Design review of a minibinder against an aminoglycoside N(6')-acetyltransferase

The target is aminoglycoside N(6')-acetyltransferase type 1 from Vagococcus, possibly one domain of it: MISHESERRNKGVIEECKLTHIDKLIQLARNIYRNSSYEELECEFQKILNNRLSMIYLYLVNQEVVGFAQFEIRNDYVEGIKNKPCGYLEGVFVESSYRRKGIAKALVLKGEEWAKNKRCREFASDCELENLDSLLFHQQIGFREVSRNIHFVKK

The starting design is an 80-residue minibinder: QPYRPRVEGVEARLLPDGRTALASLYYVAFGRRRERRVLVELPDDPREAVRAPVRVNPGDEFPVEVRLSPDGRSAEVELV

Structure prediction before any mutation:
């Protein structure tokens, strides 16, 4: 779906990530996986790109990759899910100069479509409690919060 | 494989039905702490374990064995 905002400011295309995109993917992903080395990300993304239960979509503007989203098909226990398998949003990133133009929403909708084609009826995600921007984003695009994890220790 | 996720631990909890366990695997991937969980139905006999695969990141799988405790009041899990 193309919004009027996308046509005005972020007219672009969504493509499946391929191995040829891996360097550009890693450059973007280091913004959300800051504690991972380039080599660790390269190895993990190569596995993801070769797995039929995983998908990475890229958003390109003028042939430049400006965002990505990573998805999985999950068959394990996922909080709030009653129907297996489910689609799962693992991560999304859009360059700061391209934000608030509907790009992240477009990427997530693409992943939902992919998961539906894999026979998923439900779609889930998570974020860190302190990541308020991600929390608001999930709510704005239709996710409902189902749980928060609180950890305690005692000696 | 040079970059397999590092498992930090496993735990299990027996659900109120007394026969289903929620097994959790804690691991590190992409520089972040992560969790995967599976529901496992347990045999009534605590001498019998159920082996269940726990899939993390595509291509990585960590089997766990889950059993009812000898007293029947909890679940025990170990990484295989």
């Amino acid at each position: 779906m193309i919004s009027h905002e996308s046509e005005r400011r972020n007219k672009g295309v969504i493509e499946e990530c391929k191995l040829t995109h891996i360097d550009k993917l890693i450059q973007l992903a280091r913004n959300i996986y800051r504690n991972s080395s380039y080599e660790e990300l390269e190895c993990e993304f190569q596995k993801i790109l070769n797995n039929r239960l995983s998908m990475i979509y890229l958003y390109l503007v003028n042939q430049e990759v400006v965002g990505f989203a990573q998805f999985e098909i999950r068959n394990d226990y996922v909080e709030g899910i009653k129907n297996k398998p489910c689609g799962y949003l693992e991560g999304v990133f859009v360059e700061s100069s391209y934000r608030r133009k509907g790009i992240a929403k477009a990427l997530v909708l693409k992943g939902e479509e992919w998961a539906k084609n894999k026979r998923c009826r439900e779609f889930a995600s998570d974020c860190e409690l302190e990541n308020l921007d991600s929390l608001l984003f999930h709510q704005q695009i239709g996710f409902r919060e189902v749980s928060r994890n609180i950890h305690f220790v005692k000696k | 494989q040079p970059y397999r996720p590092r498992v930090e631990g496993v735990e299990a909890r027996l659900l109120p039905d007394g026969r289903t366990a929620l097994a959790s695997l804690y691991y590190v991937a992409f520089g972040r702490r992560r969790e995967r969980r599976v529901l496992v139905e347990l045999p009534d006999d605590p001498r019998e374990a159920v082996r269940a695969p726990v899939r993390v990141n595509p291509g990585d799988e960590f089997p766990v064995e889950v059993r009812l405790s000898p007293d029947g009041r909890s679940a025990e899990v170990e990484l295989v």

The site has a helical side and a strand-and-loop side. On the helical side, binder Phe30 sits among target Tyr33, Leu41, Glu44, Phe45 and Ile48, while binder Tyr3, Pro58 and Asp60 meet the stretch around target Cys43, Lys47 and Ile48. On the other side, the binder's third strand presents Arg34, Arg36 and Arg37 to target Glu90 and Glu79, and pairs with the backbone of target Tyr77.

Every structure and every effect on binding described here comes from computation, with no experimental measurement. Each variant is made from and compared with the parent, the best design up to that point, and all changes are to binder residues.

Variant 1. Asp60Phe is predicted to impair binding. In the parent, Asp60 on the binder's fifth strand forms a salt bridge with target Lys47, although it also lies near the like charge of target Glu44. Phenylalanine can neither pair with the lysine nor fit in the same space, and the variant has no reliable docked structure. The aspartate seems to be worth more than any repulsion it incurs.

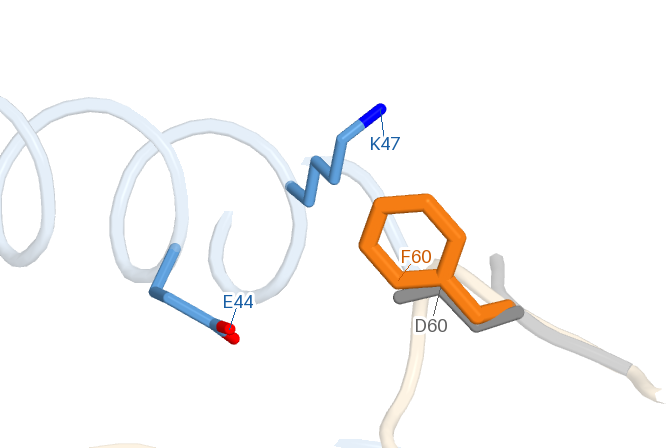
Asp60Phe beside target Glu44 and Lys47, with the old side chain in gray, the new one in orange and target residues in blue. Only one of the repeated predictions is pictured each time, with dashes for its possible hydrogen bonds; only those that persist from model to model count as bonds in the text.

Variant 2. Tyr3Phe leaves predicted binding about the same. Either ring, in the binder's N-terminal loop, rests against target Glu39, Glu40 and Cys43, though the backbone hydrogen bond to target Lys47 is absent with phenylalanine. The tyrosine hydroxyl apparently adds little in this parent, which is retained.

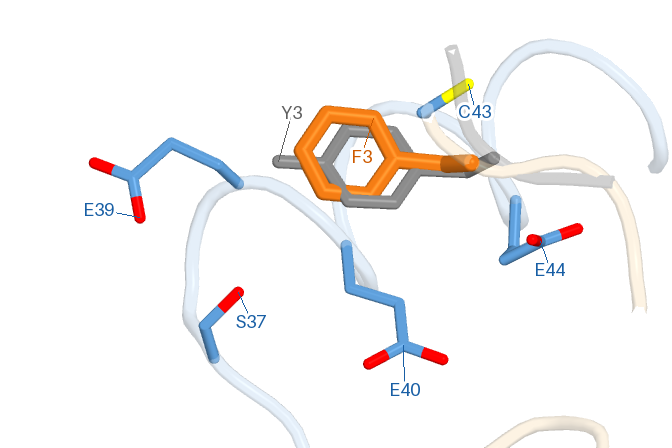
Tyr3Phe with target Glu39, Glu40, Cys43 and Glu44.

Variant 3. With Leu22Phe + Asp60Glu, the prediction is for impaired binding. Leu22, on the second strand, lies against target Tyr77 in the parent, and Asp60 pairs with target Lys47. Both replacements keep the general chemistry but are larger, and the variant cannot be placed on the target with confidence. Either change could be responsible, so it remains open whether glutamate alone could serve at position 60.

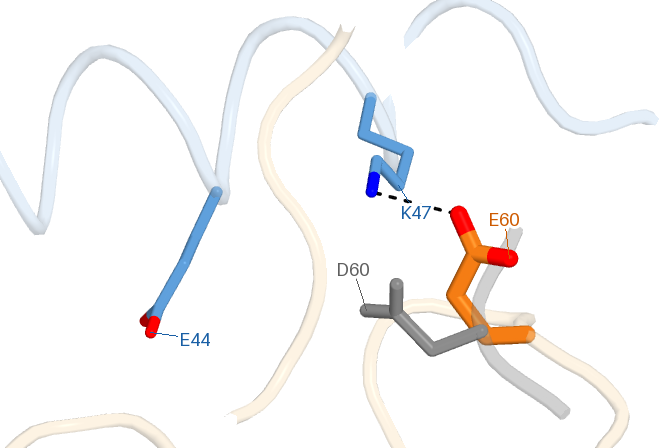
Asp60Glu near target Glu44 and Lys47.

Variant 4. Pro5Tyr + Asp60Arg is predicted to impair binding severely. Loop residue Pro5 only grazes target Glu44 in the parent, so this change mainly adds bulk and removes a backbone constraint. Arginine at 60 might complement Glu44, but it would put a positive charge beside target Lys47 in place of the salt bridge. No dependable complex emerges. The changes are not separated, though every replacement of Asp60 so far accompanies this same loss of a defined pose.

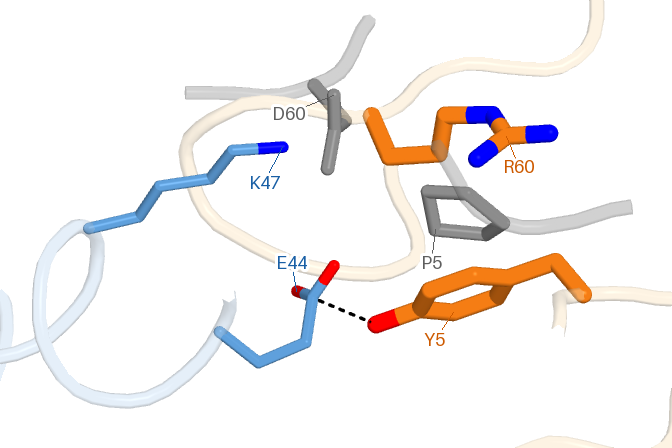
Pro5Tyr and Asp60Arg with target Glu44 and Lys47.

Variant 5. Gln1Asn + Ala29Gly + Val56Thr + Val80Leu is predicted to improve binding. Gln1 has no stable contact, whereas the shorter Asn1 hydrogen-bonds to the backbone of target Cys43 and lies against Cys43 and Lys47. Thr56, on the fourth strand, brushes target Glu72, and neighboring binder Asn57 gains a hydrogen bond to target Glu90. Positions 29 and 80 make no lasting contact before or after. Anchoring of the N-terminus is a plausible contributor, but no change is tested alone. All four carry forward into the new parent.

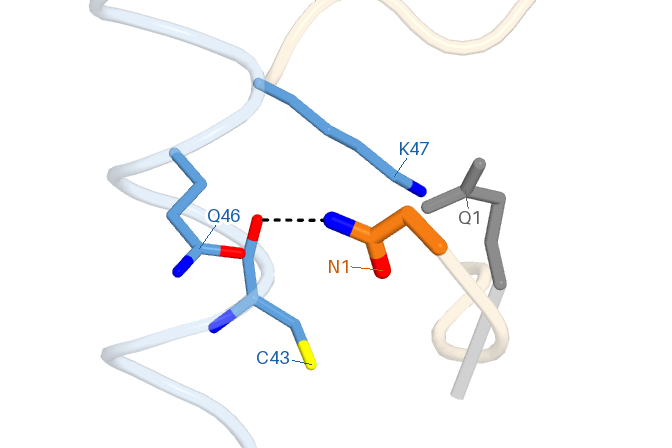
Gln1Asn with target Cys43, Gln46 and Lys47, the old binder laid onto the new pose.

Variant 6. On its own, Pro58Thr is predicted to improve binding by a large margin. The loop proline touches target Glu44, Lys47 and Ile48, and threonine keeps Glu44 and Lys47 but leaves Ile48. Elsewhere, binder Asn1 gains a hydrogen bond to target Gln46, while binder Asn57 loses its bond to target Glu90. The local contacts do not account for so large a gain. Possibly the less constrained, more polar loop lets the binder settle better against the charged helix. Thr58 is carried forward.

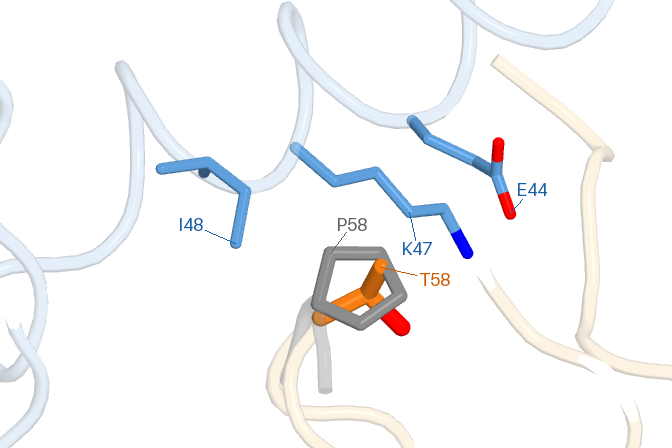
Pro58Thr against target Glu44, Lys47 and Ile48.

Variant 7. Arg6Glu + Asn57Ile is also predicted to improve binding. Position 6, in the N-terminal loop, has no persistent target contact with either charge. Asn57 only skims target Ile48, Ser54, Glu72 and Glu90, whereas Ile57 packs against Glu90, presumably along the nonpolar part of its side chain. That firmer contact may help, but its effect cannot be separated from the charge reversal. The gain comes despite the loss of the salt bridge between binder Arg37 and target Glu79. This variant becomes the parent.

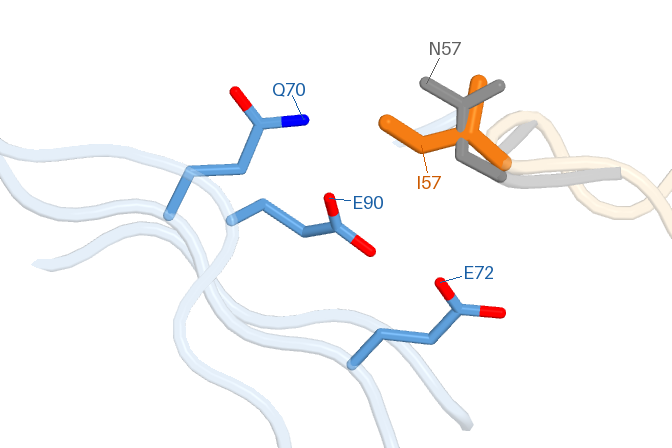
Asn57Ile with target Gln70, Glu72 and Glu90.

Variant 8. The single change Arg37Ile is predicted to impair binding sharply. In the parent, Arg37 on the third strand makes a backbone-to-backbone hydrogen bond with target Tyr77 and also packs against that residue. Isoleucine could in principle keep the backbone bond, yet the variant finds no convincing pose. The side chain therefore matters even without the bridge to target Glu79, perhaps because a flexible chain with a polar end suits this spot better than a branched hydrocarbon.

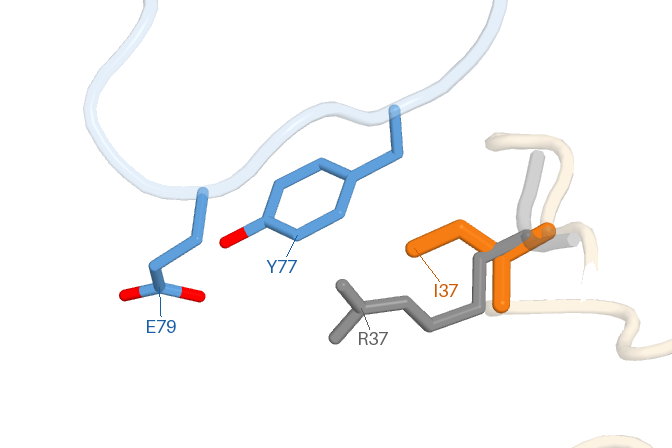
Arg37Ile near target Tyr77 and Glu79, the variant laid onto the parent's pose.

Variant 9. Predicted binding is essentially unchanged by Arg32Tyr. Like the arginine, tyrosine at this third-strand position hydrogen-bonds to the backbone of target Ile32 and lies against target Tyr33. A long side chain with a hydrogen-bond donor appears sufficient, with or without charge. Binder Arg34 loses its salt bridge to target Glu90 at no evident net cost. The parent keeps Arg32.

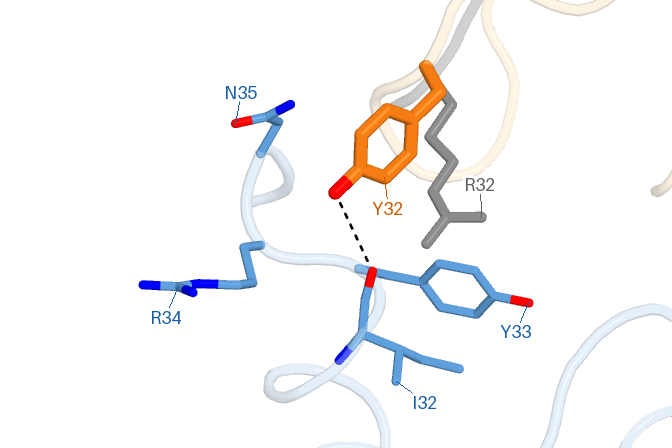
Arg32Tyr with target Ile32, Tyr33, Arg34 and Asn35.

Variant 10. Glu35Arg + Arg37Gln makes no appreciable difference to predicted binding. Glu35, on the third strand, has no regular partner, and Arg35 only just reaches target Asn149. Gln37 preserves both the backbone pairing and the packing with target Tyr77. Set beside Arg37Ile, this suggests that position 37 can do without charge if it stays flexible and polar, although Arg35 could be compensating. Neither change is kept.

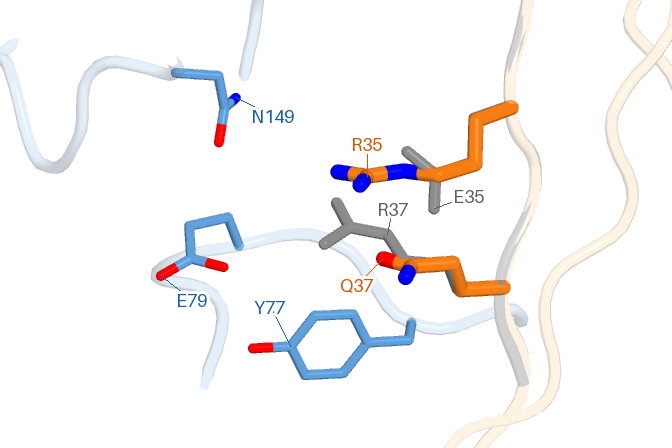
Arg37Gln and Glu35Arg with target Tyr77, Glu79 and Asn149.

Variant 11. Leu39Pro + Arg55Met is likewise predicted to leave binding about level. Leu39, on the third strand, packs on target Tyr77, whereas proline merely brushes target Lys84, and binder Leu22 also comes away from Tyr77. On the fourth strand, Met55 cannot make the hydrogen bond that Arg55 gives to the backbone of target Ile73. Binder Val38 gains contact with target Asp76, which may offset these losses, or the lost contacts may simply be minor. The parent stands.

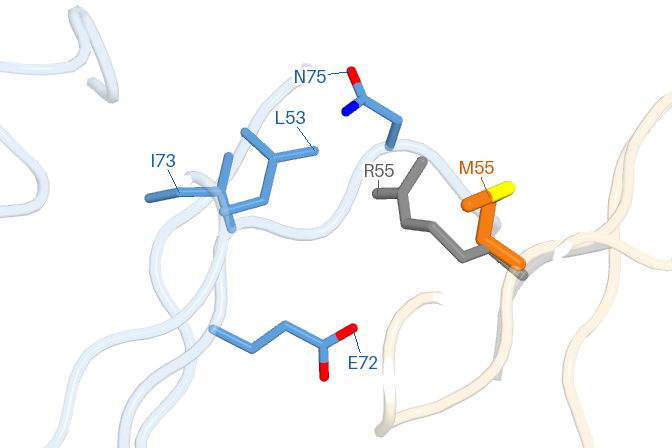
Arg55Met with target Leu53, Glu72, Ile73 and Asn75.

Variant 12. Asn1Leu + Tyr3Trp + Gly31Leu + Arg34Leu is predicted to impair binding heavily. Leu1 lacks the hydrogen bonds of Asn1 to target Cys43 and Gln46. Trp3 still lies along the helix but loses the bond that Tyr3 makes to target Glu44 in this parent. Loop residue Gly31 bonds through its backbone to target Ser36, whereas Leu31 meets target Phe68, Gly91 and Val92. Leu34 trades a salt bridge with target Glu90 for simple packing.

The whole binder shifts. Its Arg32 leaves target Ile32 for Glu90 and Asp126, its Phe30 leaves target Tyr33, and the backbone pairing with target Tyr77 breaks. The added hydrophobic bulk seems to displace the interface, though no single change can be blamed.

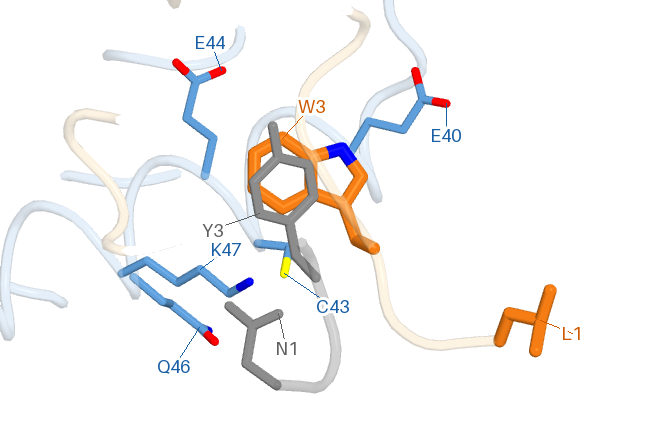
Tyr3Trp and Asn1Leu with target Glu40, Cys43, Glu44, Gln46 and Lys47.

Variant 13. For Phe30Met + Thr58Pro, the computed result is strongly impaired binding. Met30 occupies much of the pocket that holds the loop phenylalanine, but no longer reaches target Ile48, and its backbone bonds to target Ser36 and Glu40 instead of Glu44. Pro58 regains Ile48 and makes a backbone bond to target Asn51. Meanwhile, binder Asn1 loses its hydrogen bonds to target Cys43 and Gln46, and binder Tyr3 loses its bond to target Glu44. Reversing the favorable Pro58Thr could explain much of the decline, so the cost of methionine is uncertain.

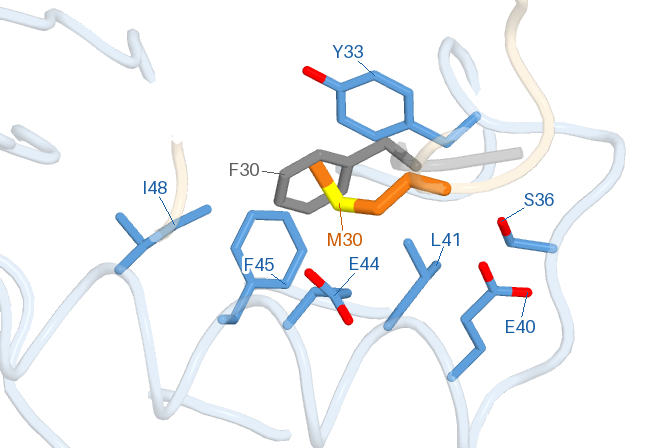
Phe30Met among target Tyr33, Leu41, Glu44, Phe45 and Ile48.

Variant 14. Gly31Met + Arg32Gly + Arg37Gln + Thr58Tyr is predicted to impair binding greatly. The variant yields no trustworthy complex, so only the parent's contacts offer clues. Met31 adds bulk where glycine approaches target Ser36, Gly32 removes the side chain that engages target Ile32 and Tyr33, and Tyr58 puts a large ring beside target Glu44 and Lys47. Gln37 is tolerated in variant 10, which makes the other three changes the likelier causes.

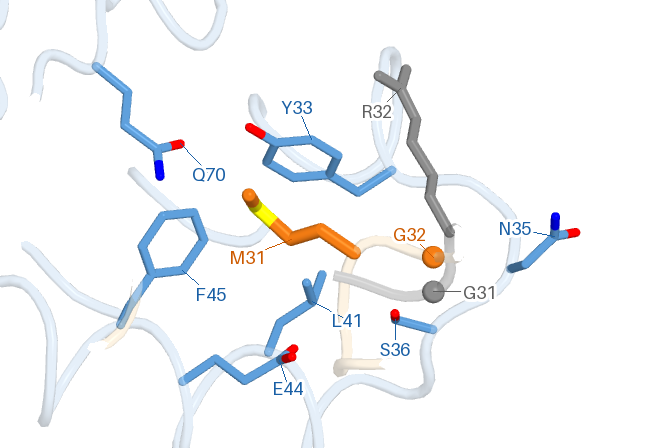
Gly31Met and Arg32Gly near target Tyr33, Asn35, Ser36 and Leu41, the variant laid onto the parent's pose.

Variant 15. Phe30Ile + Leu39Lys is predicted to impair binding. Ile30 keeps target Tyr33 and Glu44 but falls short of Leu41, Phe45 and Ile48, and Lys39 only grazes target Tyr77. Binder Arg32 loses its bond to target Ile32, and binder Asp60 its packing on target Lys47. New contacts from binder Arg37 to target Glu79 and from binder Thr58 to target Ile48 do not make up the difference. Since variant 11 tolerates losing Leu39, the underfilled pocket at position 30 is the more probable cause.

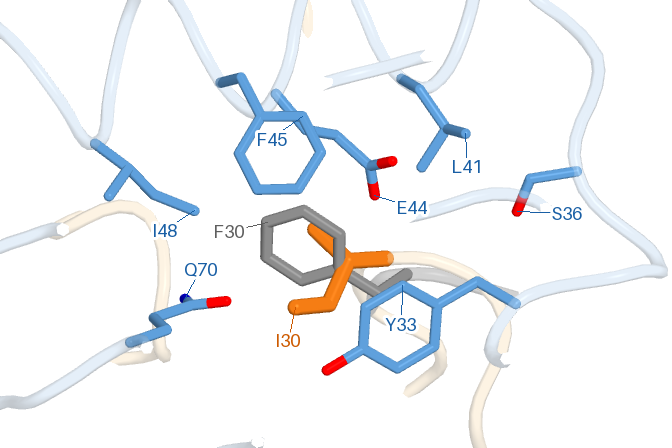
Phe30Ile with target Tyr33, Leu41, Glu44, Phe45 and Ile48.

Variant 16. A steep drop in predicted binding follows Arg32Met + Arg37Leu. Met32 still rests on target Tyr33 but has no donor for the backbone of target Ile32. Leu37 keeps both the backbone pairing and the packing with target Tyr77. Binder Phe30 gains a backbone bond to target Ser36, while binder Asn1 loses its hold on the helix. The result fits a preference for polar-ended side chains at 32 and 37, but does not show which matters more.

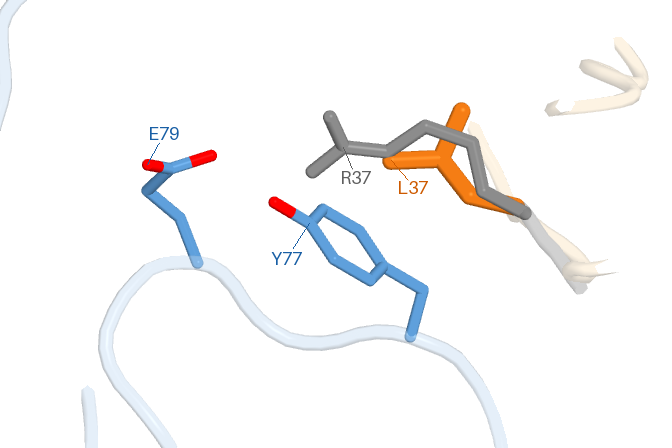
Arg37Leu beside target Tyr77 and Glu79.

Variant 17. Arg36Glu alone is predicted to impair binding markedly. From the third strand, Arg36 forms salt bridges with target Glu72 and Glu90 while lying against the like-charged target Arg74. Glutamate pairs with Arg74, but gives up both acidic partners and comes close to target Asp76. The patch appears to act as an acidic surface overall, so matching its arginine is a poor trade.

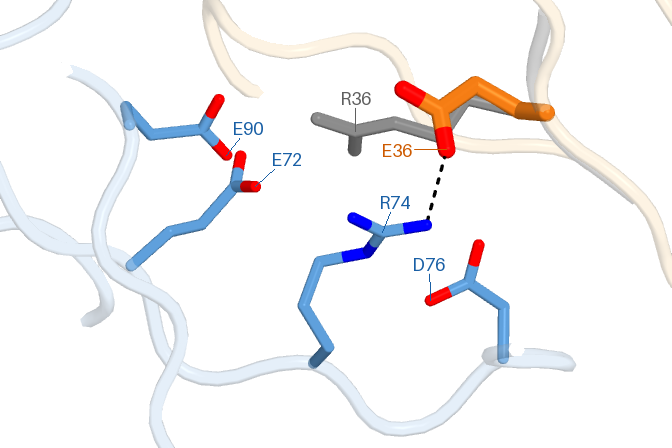
Arg36Glu among target Glu72, Arg74, Asp76 and Glu90.

The best design overall is variant 7, which carries Gln1Asn + Arg6Glu + Ala29Gly + Val56Thr + Asn57Ile + Pro58Thr + Val80Leu. It is predicted to bind far better than the starting design, and its interface is modelled with confidence.

Its sequence is: NPYRPEVEGVEARLLPDGRTALASLYYVGFGRRRERRVLVELPDDPREAVRAPVRTITGDEFPVEVRLSPDGRSAEVELL

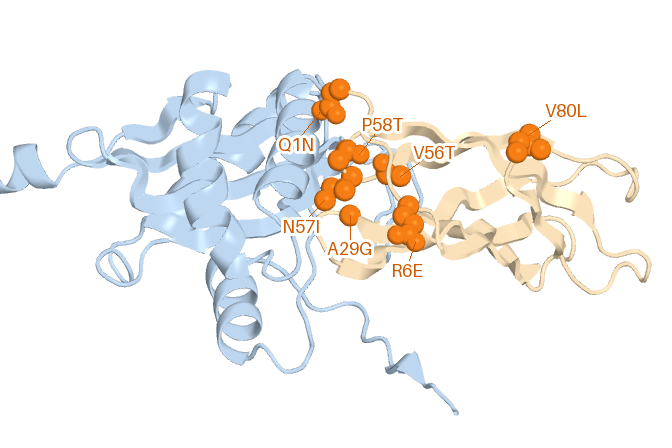
The whole final complex, with the target in pale blue, the binder in pale orange and the side chains that differ from the start as orange spheres.

On the helical side of this target, the predictions favor a large aromatic residue at binder position 30, filling the pocket of target Tyr33, Leu41, Phe45 and Ile48, with glycine beside it at 31. They favor Asp60 opposite target Lys47 and, on the evidence of an isolated change, threonine over proline at 58. A tyrosine or phenylalanine ring suits position 3, and Asn1 offers hydrogen bonds to target Cys43 and Gln46. The support for Phe30, Gly31, Asn1 and Ile57, which packs on target Glu90, comes only from combined changes.

Along the binder's third strand, the predictions favor a long hydrogen-bond donor at 32 for the backbone of target Ile32, arginine at 36 for target Glu72 and Glu90, and a flexible polar residue at 37, where the backbone pairs with target Tyr77. Positions 35, 39 and 55 appear more forgiving. The clearest things to avoid are an acid at 36, isoleucine at 37, phenylalanine at 60 and proline at 58. More broadly, the predictions disfavor replacing this interface's polar anchors with hydrophobic side chains.